The nanobody covered a surface of fungal small nuclear ribonucleoprotein E where a helix lay beside β-strands and an adjoining loop. The helix and strands offered mostly hydrophobic side chains, with acidic residues where strand gave way to loop. All structures and effects on binding described here were computed with a model, and none was measured.

The target sequence was: MSVIMAIARAEVKSPLNPSNMSGSAKVTKIMVQPINLIFRFLQQRSKVQIWLYEQTDIRIEGRIIGFDEFMSLVLDEAAEVTIKDGKRRELGRILLKGDNISLLRGE

The starting nanobody was: QVKLEESGGGSVQTGGSLRLTCAASGRTSRIKLFGWFRQAPGKEREFVSGILKRSGITGYADSVKGRFTISRDNAKNTVDLQMNSLKPEDTAIYYCAARDASIFVTDPDDYAYWGQGTQVTVSS

In silico complex, binder last:
Amino acid sequence: MSVIMAIARAEVKSPLNPSNMSGSAKVTKIMVQPINLIFRFLQQRSKVQIWLYEQTDIRIEGRIIGFDEFMSLVLDEAAEVTIKDGKRRELGRILLKGDNISLLRGE
Amino acid sequence: QVKLEESGGGSVQTGGSLRLTCAASGRTSRIKLFGWFRQAPGKEREFVSGILKRSGITGYADSVKGRFTISRDNAKNTVDLQMNSLKPEDTAIYYCAARDASIFVTDPDDYAYWGQGTQVTVSS
Repeated sequence: MSVIMAIARAEVKSPLNPSNMSGSAKVTKIMVQPINLIFRFLQQRSKVQIWLYEQTDIRIEGRIIGFDEFMSLVLDEAAEVTIKDGKRRELGRILLKGDNISLLRGE
Repeated sequence: QVKLEESGGGSVQTGGSLRLTCAASGRTSRIKLFGWFRQAPGKEREFVSGILKRSGITGYADSVKGRFTISRDNAKNTVDLQMNSLKPEDTAIYYCAARDASIFVTDPDDYAYWGQGTQVTVSS
């Protein structure tokens, strides 16, 4: 069973500036309390799939072995997976900064 | 150098409570994460609970969730483990451990500093 979790940055209040309120869509991701879920994946050594905020042609797969209060993840057995053809590039152990993550899903 | 010293171990009956304390001394500003581990005879050392020193974010092994509570006192450089509703399965040597990076991890190999351990025995 896969669990889909959308990670949004903590509430960021921009200074009041009309140009910051332009009509182009700013995607506000649903804020989630993800620590318990991430800790569960860490305890289970579950493989996860991770989509990146501004790079939609790849996803990251790996096992969570650590995290911090900013939702950065240490992944073991990490791989970059190209969405179009499924090609894998093995990355080993990486740190993935939390503000790059748009979606985290269990396998 | 960081030194960790556990106290509070002992024997109790099933259903009892104990409070373990870990006192850190030396270069304690290096400590970013405290962890409690335990090792029963013939078993590998297993994660029990941890706490990030600055943020206070905690984590618990499933086997102790709801019964054990980790807390820290940054002014005293101590971390406590309150253990309630103890079961014979909780019998083990309990170790305090610490790490000088602020990444929450549960693998004992990722912890740099270790106490000598304190025995907890829970009888039927």

Residues were numbered sequentially along each chain, without an antibody numbering scheme. In the binder's CDR3, I103 lay over target residues G66, F67 and D68, F104 met F39 and F67, and T106 reached F39 and L42 on the helix. In CDR2, S55 and I57 rested against target E69, while the binder's framework contributed F47 against target F39. Each trial mutated the best design so far, termed the parent.

The first trial introduced I57H/T106H, replacing the isoleucine beside target E69 and the threonine against target F39 and L42. With these mutations, the binder was predicted to rank far below the parent. It could not be placed reliably on the target, so neither histidine could be singled out as the cause.

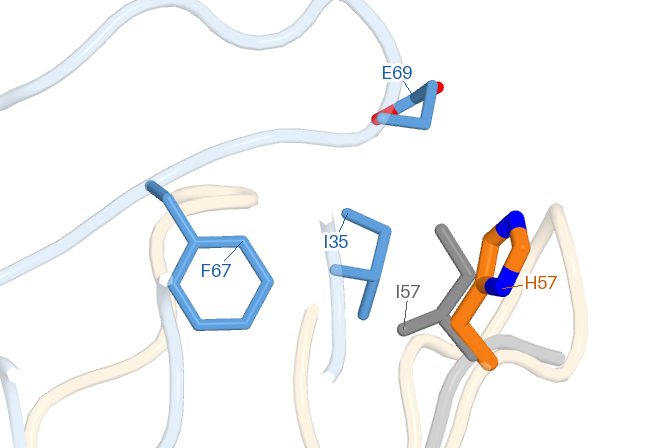
I57H is overlaid on the parent's pose near target I35, F67 and E69, with the old side chain in gray, the new one in orange and target residues in blue. These views use one predicted model apiece and draw its polar contacts as dashes; some don't hold up in repeat predictions, and the text doesn't count them.

S55P/F104I altered the serine touching target E69 and the phenylalanine that contacted target F39 and F67 and shared a backbone hydrogen bond with the latter. For this binder, the pair severely hindered predicted binding. No dependable complex emerged. Proline may have distorted CDR2, or isoleucine may have been a poor substitute for a flat ring between aromatic neighbours.

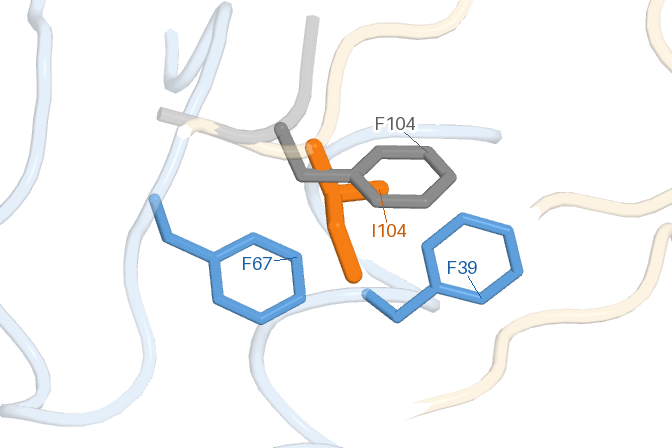
F104I is shown with target F39 and F67.

S55A/S102A removed the hydroxyls from S55, against target E69, and S102, which only grazed target F67, D68 and E69. In a word, the predicted result was better, and this variant became the parent. A55 kept the contact with target E69, and A102 still brushed target F67 and D68, while binder I103 exchanged its contact with target D68 for one with V74. CDR3 may have settled more favorably on the strands, although the two alanines were not tested separately.

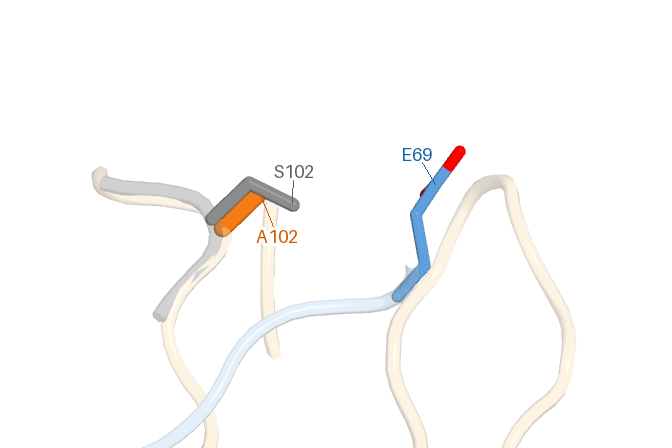
S102A is shown with target E69.

R54S/F104V replaced an arginine that formed a salt bridge with target E69, together with the ring against target F39 and F67. Relative to the parent, it made the modelled interaction much weaker. S54 scarcely reached E69, whereas V104 retained both target partners and the backbone hydrogen bond. The lost charge pair, the smaller hydrophobic surface of valine, or both could have been responsible.

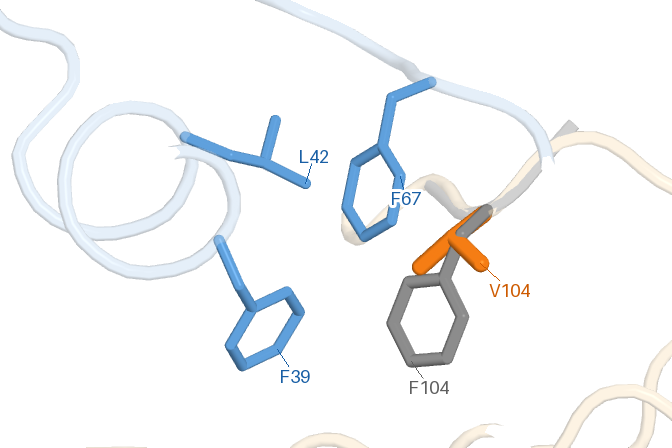
F104V is shown with target F39, L42 and F67.

I57R/T106Q placed longer polar side chains at I57, which in this parent touched target I35 and E69, and T106, which touched target L42. The resulting binder was expected to rank well below the parent. Its position on the target was uncertain, so there was no evidence that arginine had paired with target E69. Losing the nonpolar contact with target I35 was one possible cost.

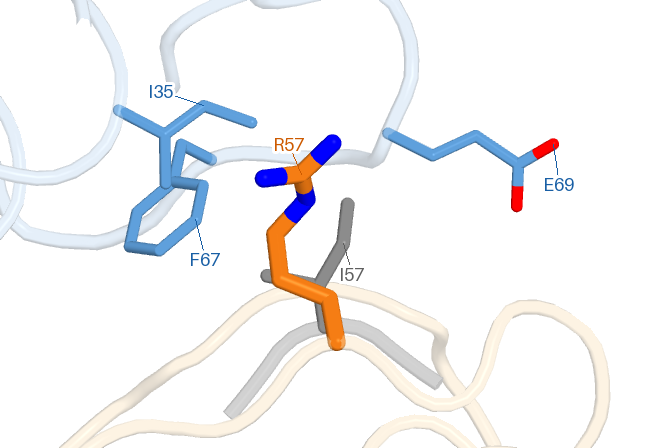
I57R is overlaid on the parent's pose near target I35, F67 and E69.

A112D added a negative charge at a CDR3 position with no consistent target contact. For this binder, the mutation was essentially neutral for predicted binding, and it was not carried forward. The aspartate likewise found no steady partner, which probably explained the tolerance.

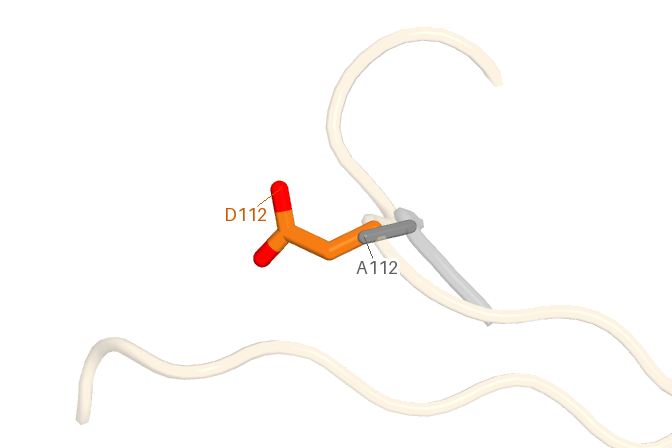
A112D is shown with no target residue close enough to be drawn.

I103V/F104W shortened the side chain over target G66, F67 and V74 and enlarged the one against target F39 and F67. Put briefly, the computed outcome was far worse. No binding arrangement could be assigned with confidence. Valine may have covered too little of the strands, or tryptophan may have been too large for the space that phenylalanine occupied.

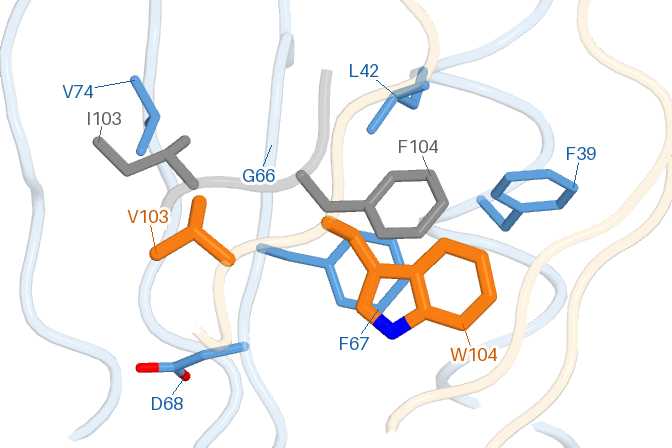
I103V/F104W is shown with target F39, L42, G66, F67, D68 and V74.

L52H/V105H changed two residues at the margin of the interface, L52 lightly touching target E69 and V105 skimming target I65 and G66. Compared with the parent, the predicted interaction became much weaker. The complex was too uncertain for contacts to explain why, although either aliphatic residue might have helped to shape its own loop.

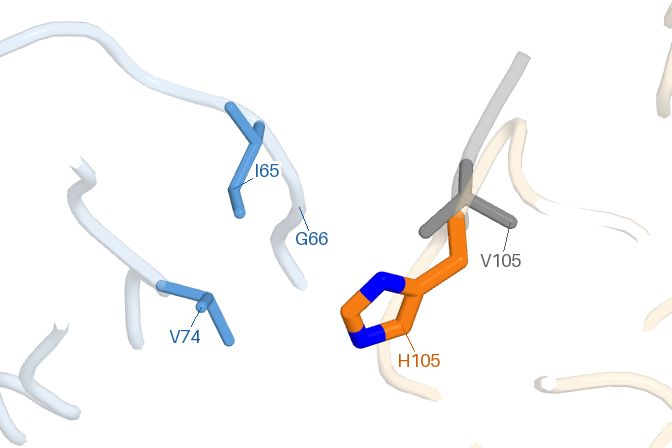
V105H is shown with target I65, G66 and V74.

T106I exchanged the threonine against target L42 for a residue that was also β-branched, but larger and nonpolar. With this mutation, the binder was predicted to rank above the parent, which it replaced. I106 kept the contact with target L42 and extended to Q43. Because the mutation was made alone, the gain could be assigned to it, and probably reflected fuller hydrophobic packing along the helix.

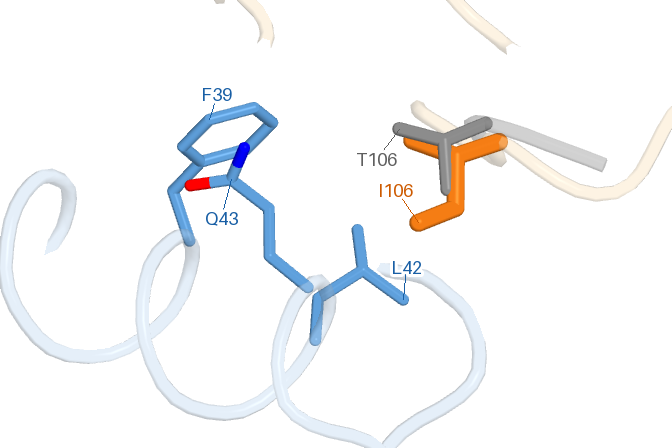
T106I is shown with target F39, L42 and Q43.

G59R put a long, charged side chain where a CDR2 glycine had barely reached target F39. It neither clearly helped nor hindered modelled binding, and the parent was retained. R59 nevertheless lay against target I35 and F39 and formed a hydrogen bond with target N36. The cost of ordering and partly desolvating an arginine may have cancelled the value of these added contacts.

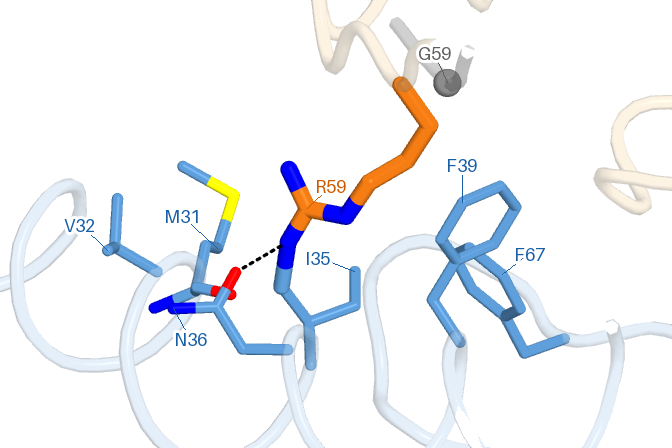
G59R is shown with nearby target residues, including I35, N36 and F39.

I57V/G59E trimmed the isoleucine against target I35 and E69 and placed an acid at the glycine near target F39. The prediction, in short, was much worse. V57 kept only a marginal hold on its two partners, and E59 lay against target F39 and F67. Looser packing and a carboxylate beside nonpolar rings were both plausible penalties.

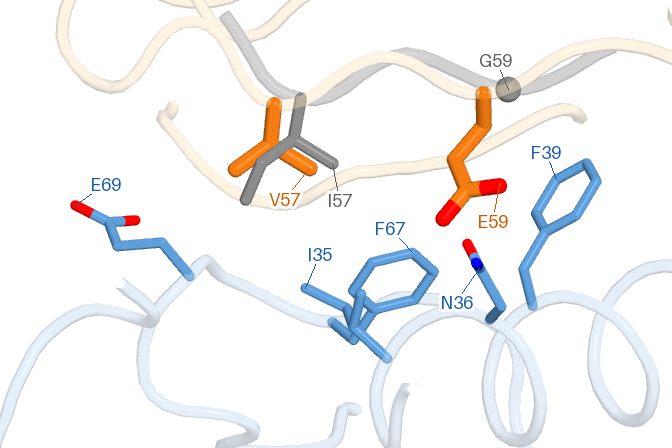
I57V/G59E is shown with target I35, N36, F39, F67 and E69.

R54Y/I57A replaced both the arginine paired with target E69 and the isoleucine spanning target I35 and E69. Relative to the parent, the computed interaction was greatly weakened. The model gave no trustworthy placement, but tyrosine could not supply a positive charge and alanine had little reach, so CDR2 had probably lost much of its grip.

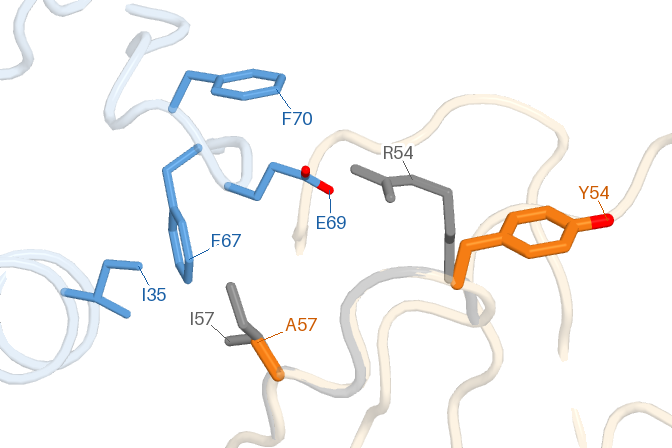
R54Y/I57A is overlaid on the parent's pose near target I35, F67, E69 and F70.

G59F/I103G added a ring at the glycine near target F39 and removed the side chain covering target G66, F67 and V74. This variant fell far below the parent in the predicted ranking, and its binding mode was unresolved. Glycine at 103 would be expected to leave the strands uncovered and loosen CDR3, though the new phenylalanine could also have contributed.

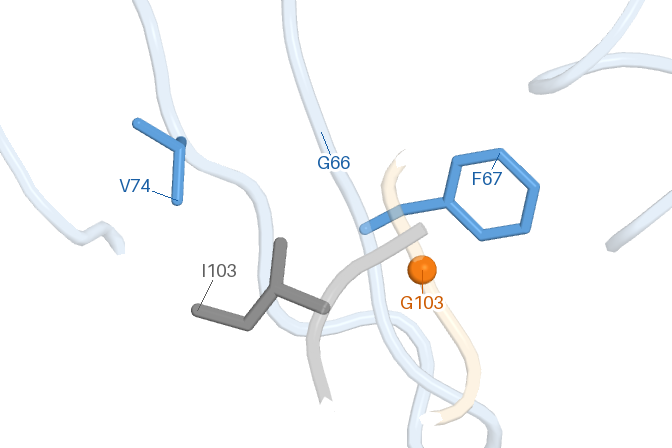
I103G is shown with target G66, F67 and V74.

L52W enlarged the leucine that made glancing contact with target E69. On its own, it strongly hindered predicted binding. W52 pressed against target F67 and D68, but binder residues A55 and I57 both lost their contacts with target E69. The bulky indole appeared to have gained its contacts by pushing neighbouring CDR2 residues away from the target.

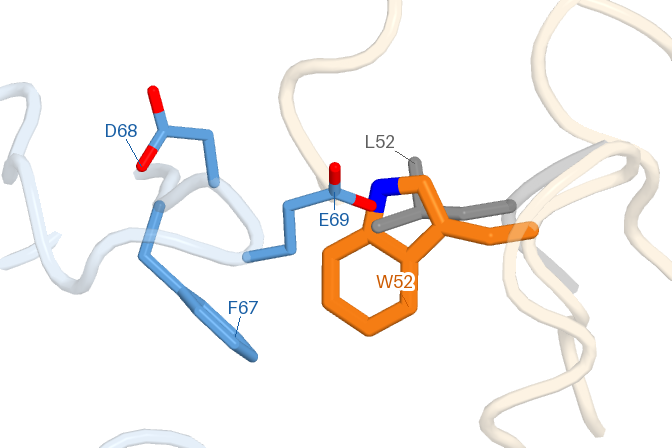
L52W is shown with target F67, D68 and E69.

I103W/I106H substituted rings for the isoleucine over target G66, F67 and V74 and the isoleucine against target L42 and Q43. In brief, the expected binding was far worse. No well-defined complex was obtained, leaving only the inference that one or both rings fitted poorly where branched aliphatic side chains had lain.

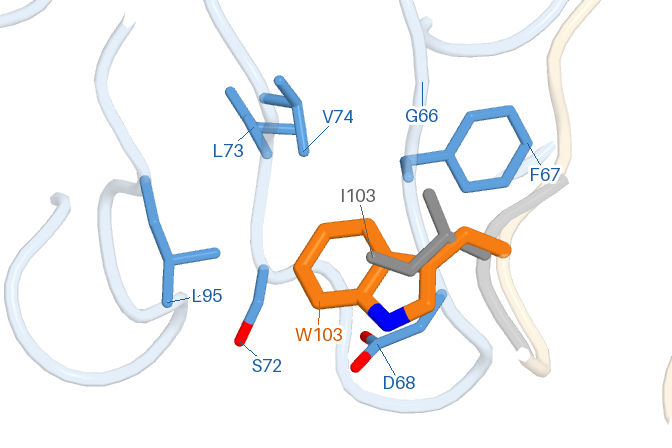
I103W is shown with nearby target residues, including G66, F67, D68 and V74.

D110E/Y111F made two conservative changes at CDR3 positions that had no steady contact with the target. Relative to the parent, it made the predicted interaction stronger, and both mutations were carried forward. E110 formed a salt bridge with target R93, while F111 remained without a regular partner. The extra methylene of glutamate probably brought its charge within reach, but an indirect contribution from F111 could not be excluded.

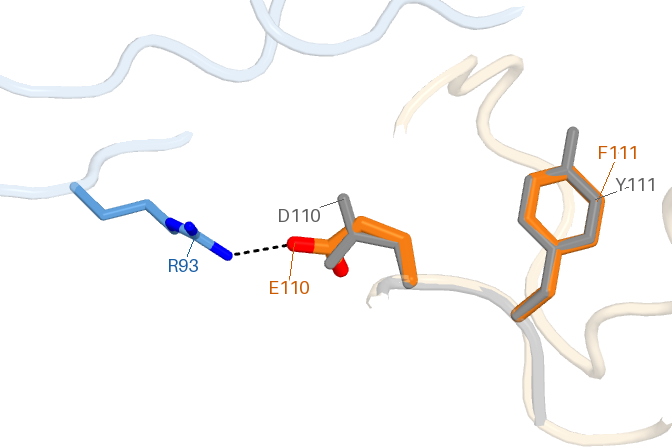
D110E/Y111F is shown with target R93.

A55S/I106T restored two starting residues, in place of the alanine against target E69 and the isoleucine against target L42 and Q43. With these reversions, the binder was predicted to rank below the parent. S55 still touched target E69, but T106 reached only L42 on the helix. The lost contact with target Q43 mirrored the earlier gain from T106I, although the share due to serine remained unknown.

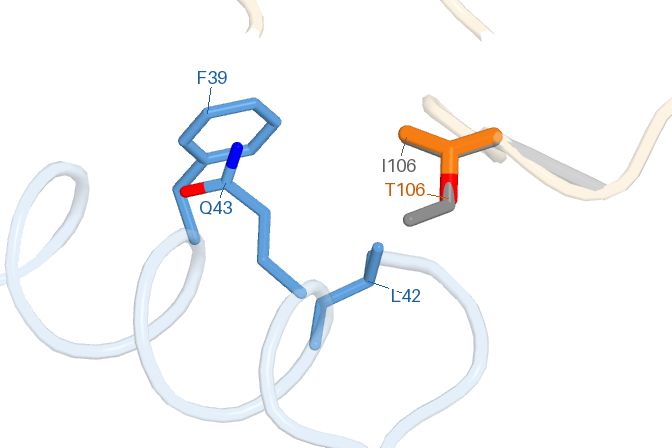
I106T is shown with target F39, L42 and Q43.

A55H/G59I enlarged two small CDR2 residues, the alanine against target E69 and the glycine just touching target F39. For this binder, the combination greatly hindered modelled binding. H55 formed a hydrogen bond with target E69, and both I59 and I106 came to rest on target F39. However, binder F104 lost its contact with F39, and binder Y60 lost a backbone hydrogen bond to target Q43. The added bulk seemed to have shifted the interface at the expense of more useful contacts.

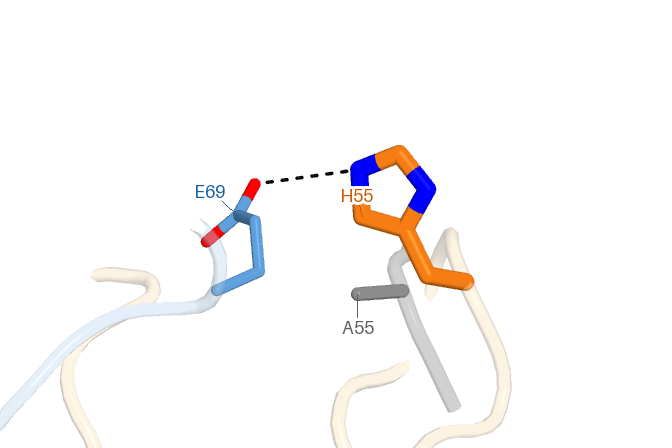
A55H is shown with target E69.

The best design overall carried S55A/S102A/T106I/D110E/Y111F. It was predicted to bind far better than the starting nanobody, and its interface was modelled with confidence.

Its sequence was: QVKLEESGGGSVQTGGSLRLTCAASGRTSRIKLFGWFRQAPGKEREFVSGILKRAGITGYADSVKGRFTISRDNAKNTVDLQMNSLKPEDTAIYYCAARDAAIFVIDPDEFAYWGQGTQVTVSS

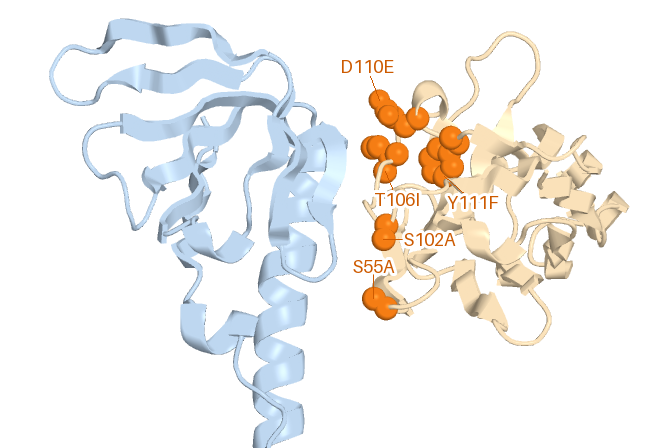
The final complex is shown with the target in pale blue, the binder in pale orange and the side chains that differ from the start as orange spheres.

Taken together, the predictions favored a closely fitted hydrophobic centre in CDR3. This comprised isoleucine at binder position 103 over target G66, F67, D68 and V74, phenylalanine at 104 against target F39 and F67 with its backbone bonded to the strand, and isoleucine at 106 against target L42 and Q43. In CDR2 they favored a small residue at 55 and isoleucine at 57 spanning target I35 and E69, while the binder's framework residues F47 and Y60 supported the contact with the helix. Complementary charges completed the interface, with binder R54 paired to target E69 and binder E110 to target R93. Of these preferences, only that at 106 was isolated by a single mutation.

The predictions disfavored tryptophan at binder position 52, as well as variants that resized 103 or 104, shortened 57, put polar side chains at 57 or 106, or removed the charge at 54. Filling the space at 59 brought no predicted gain, and additional contacts were a poor exchange when they displaced those already holding the loops against the target.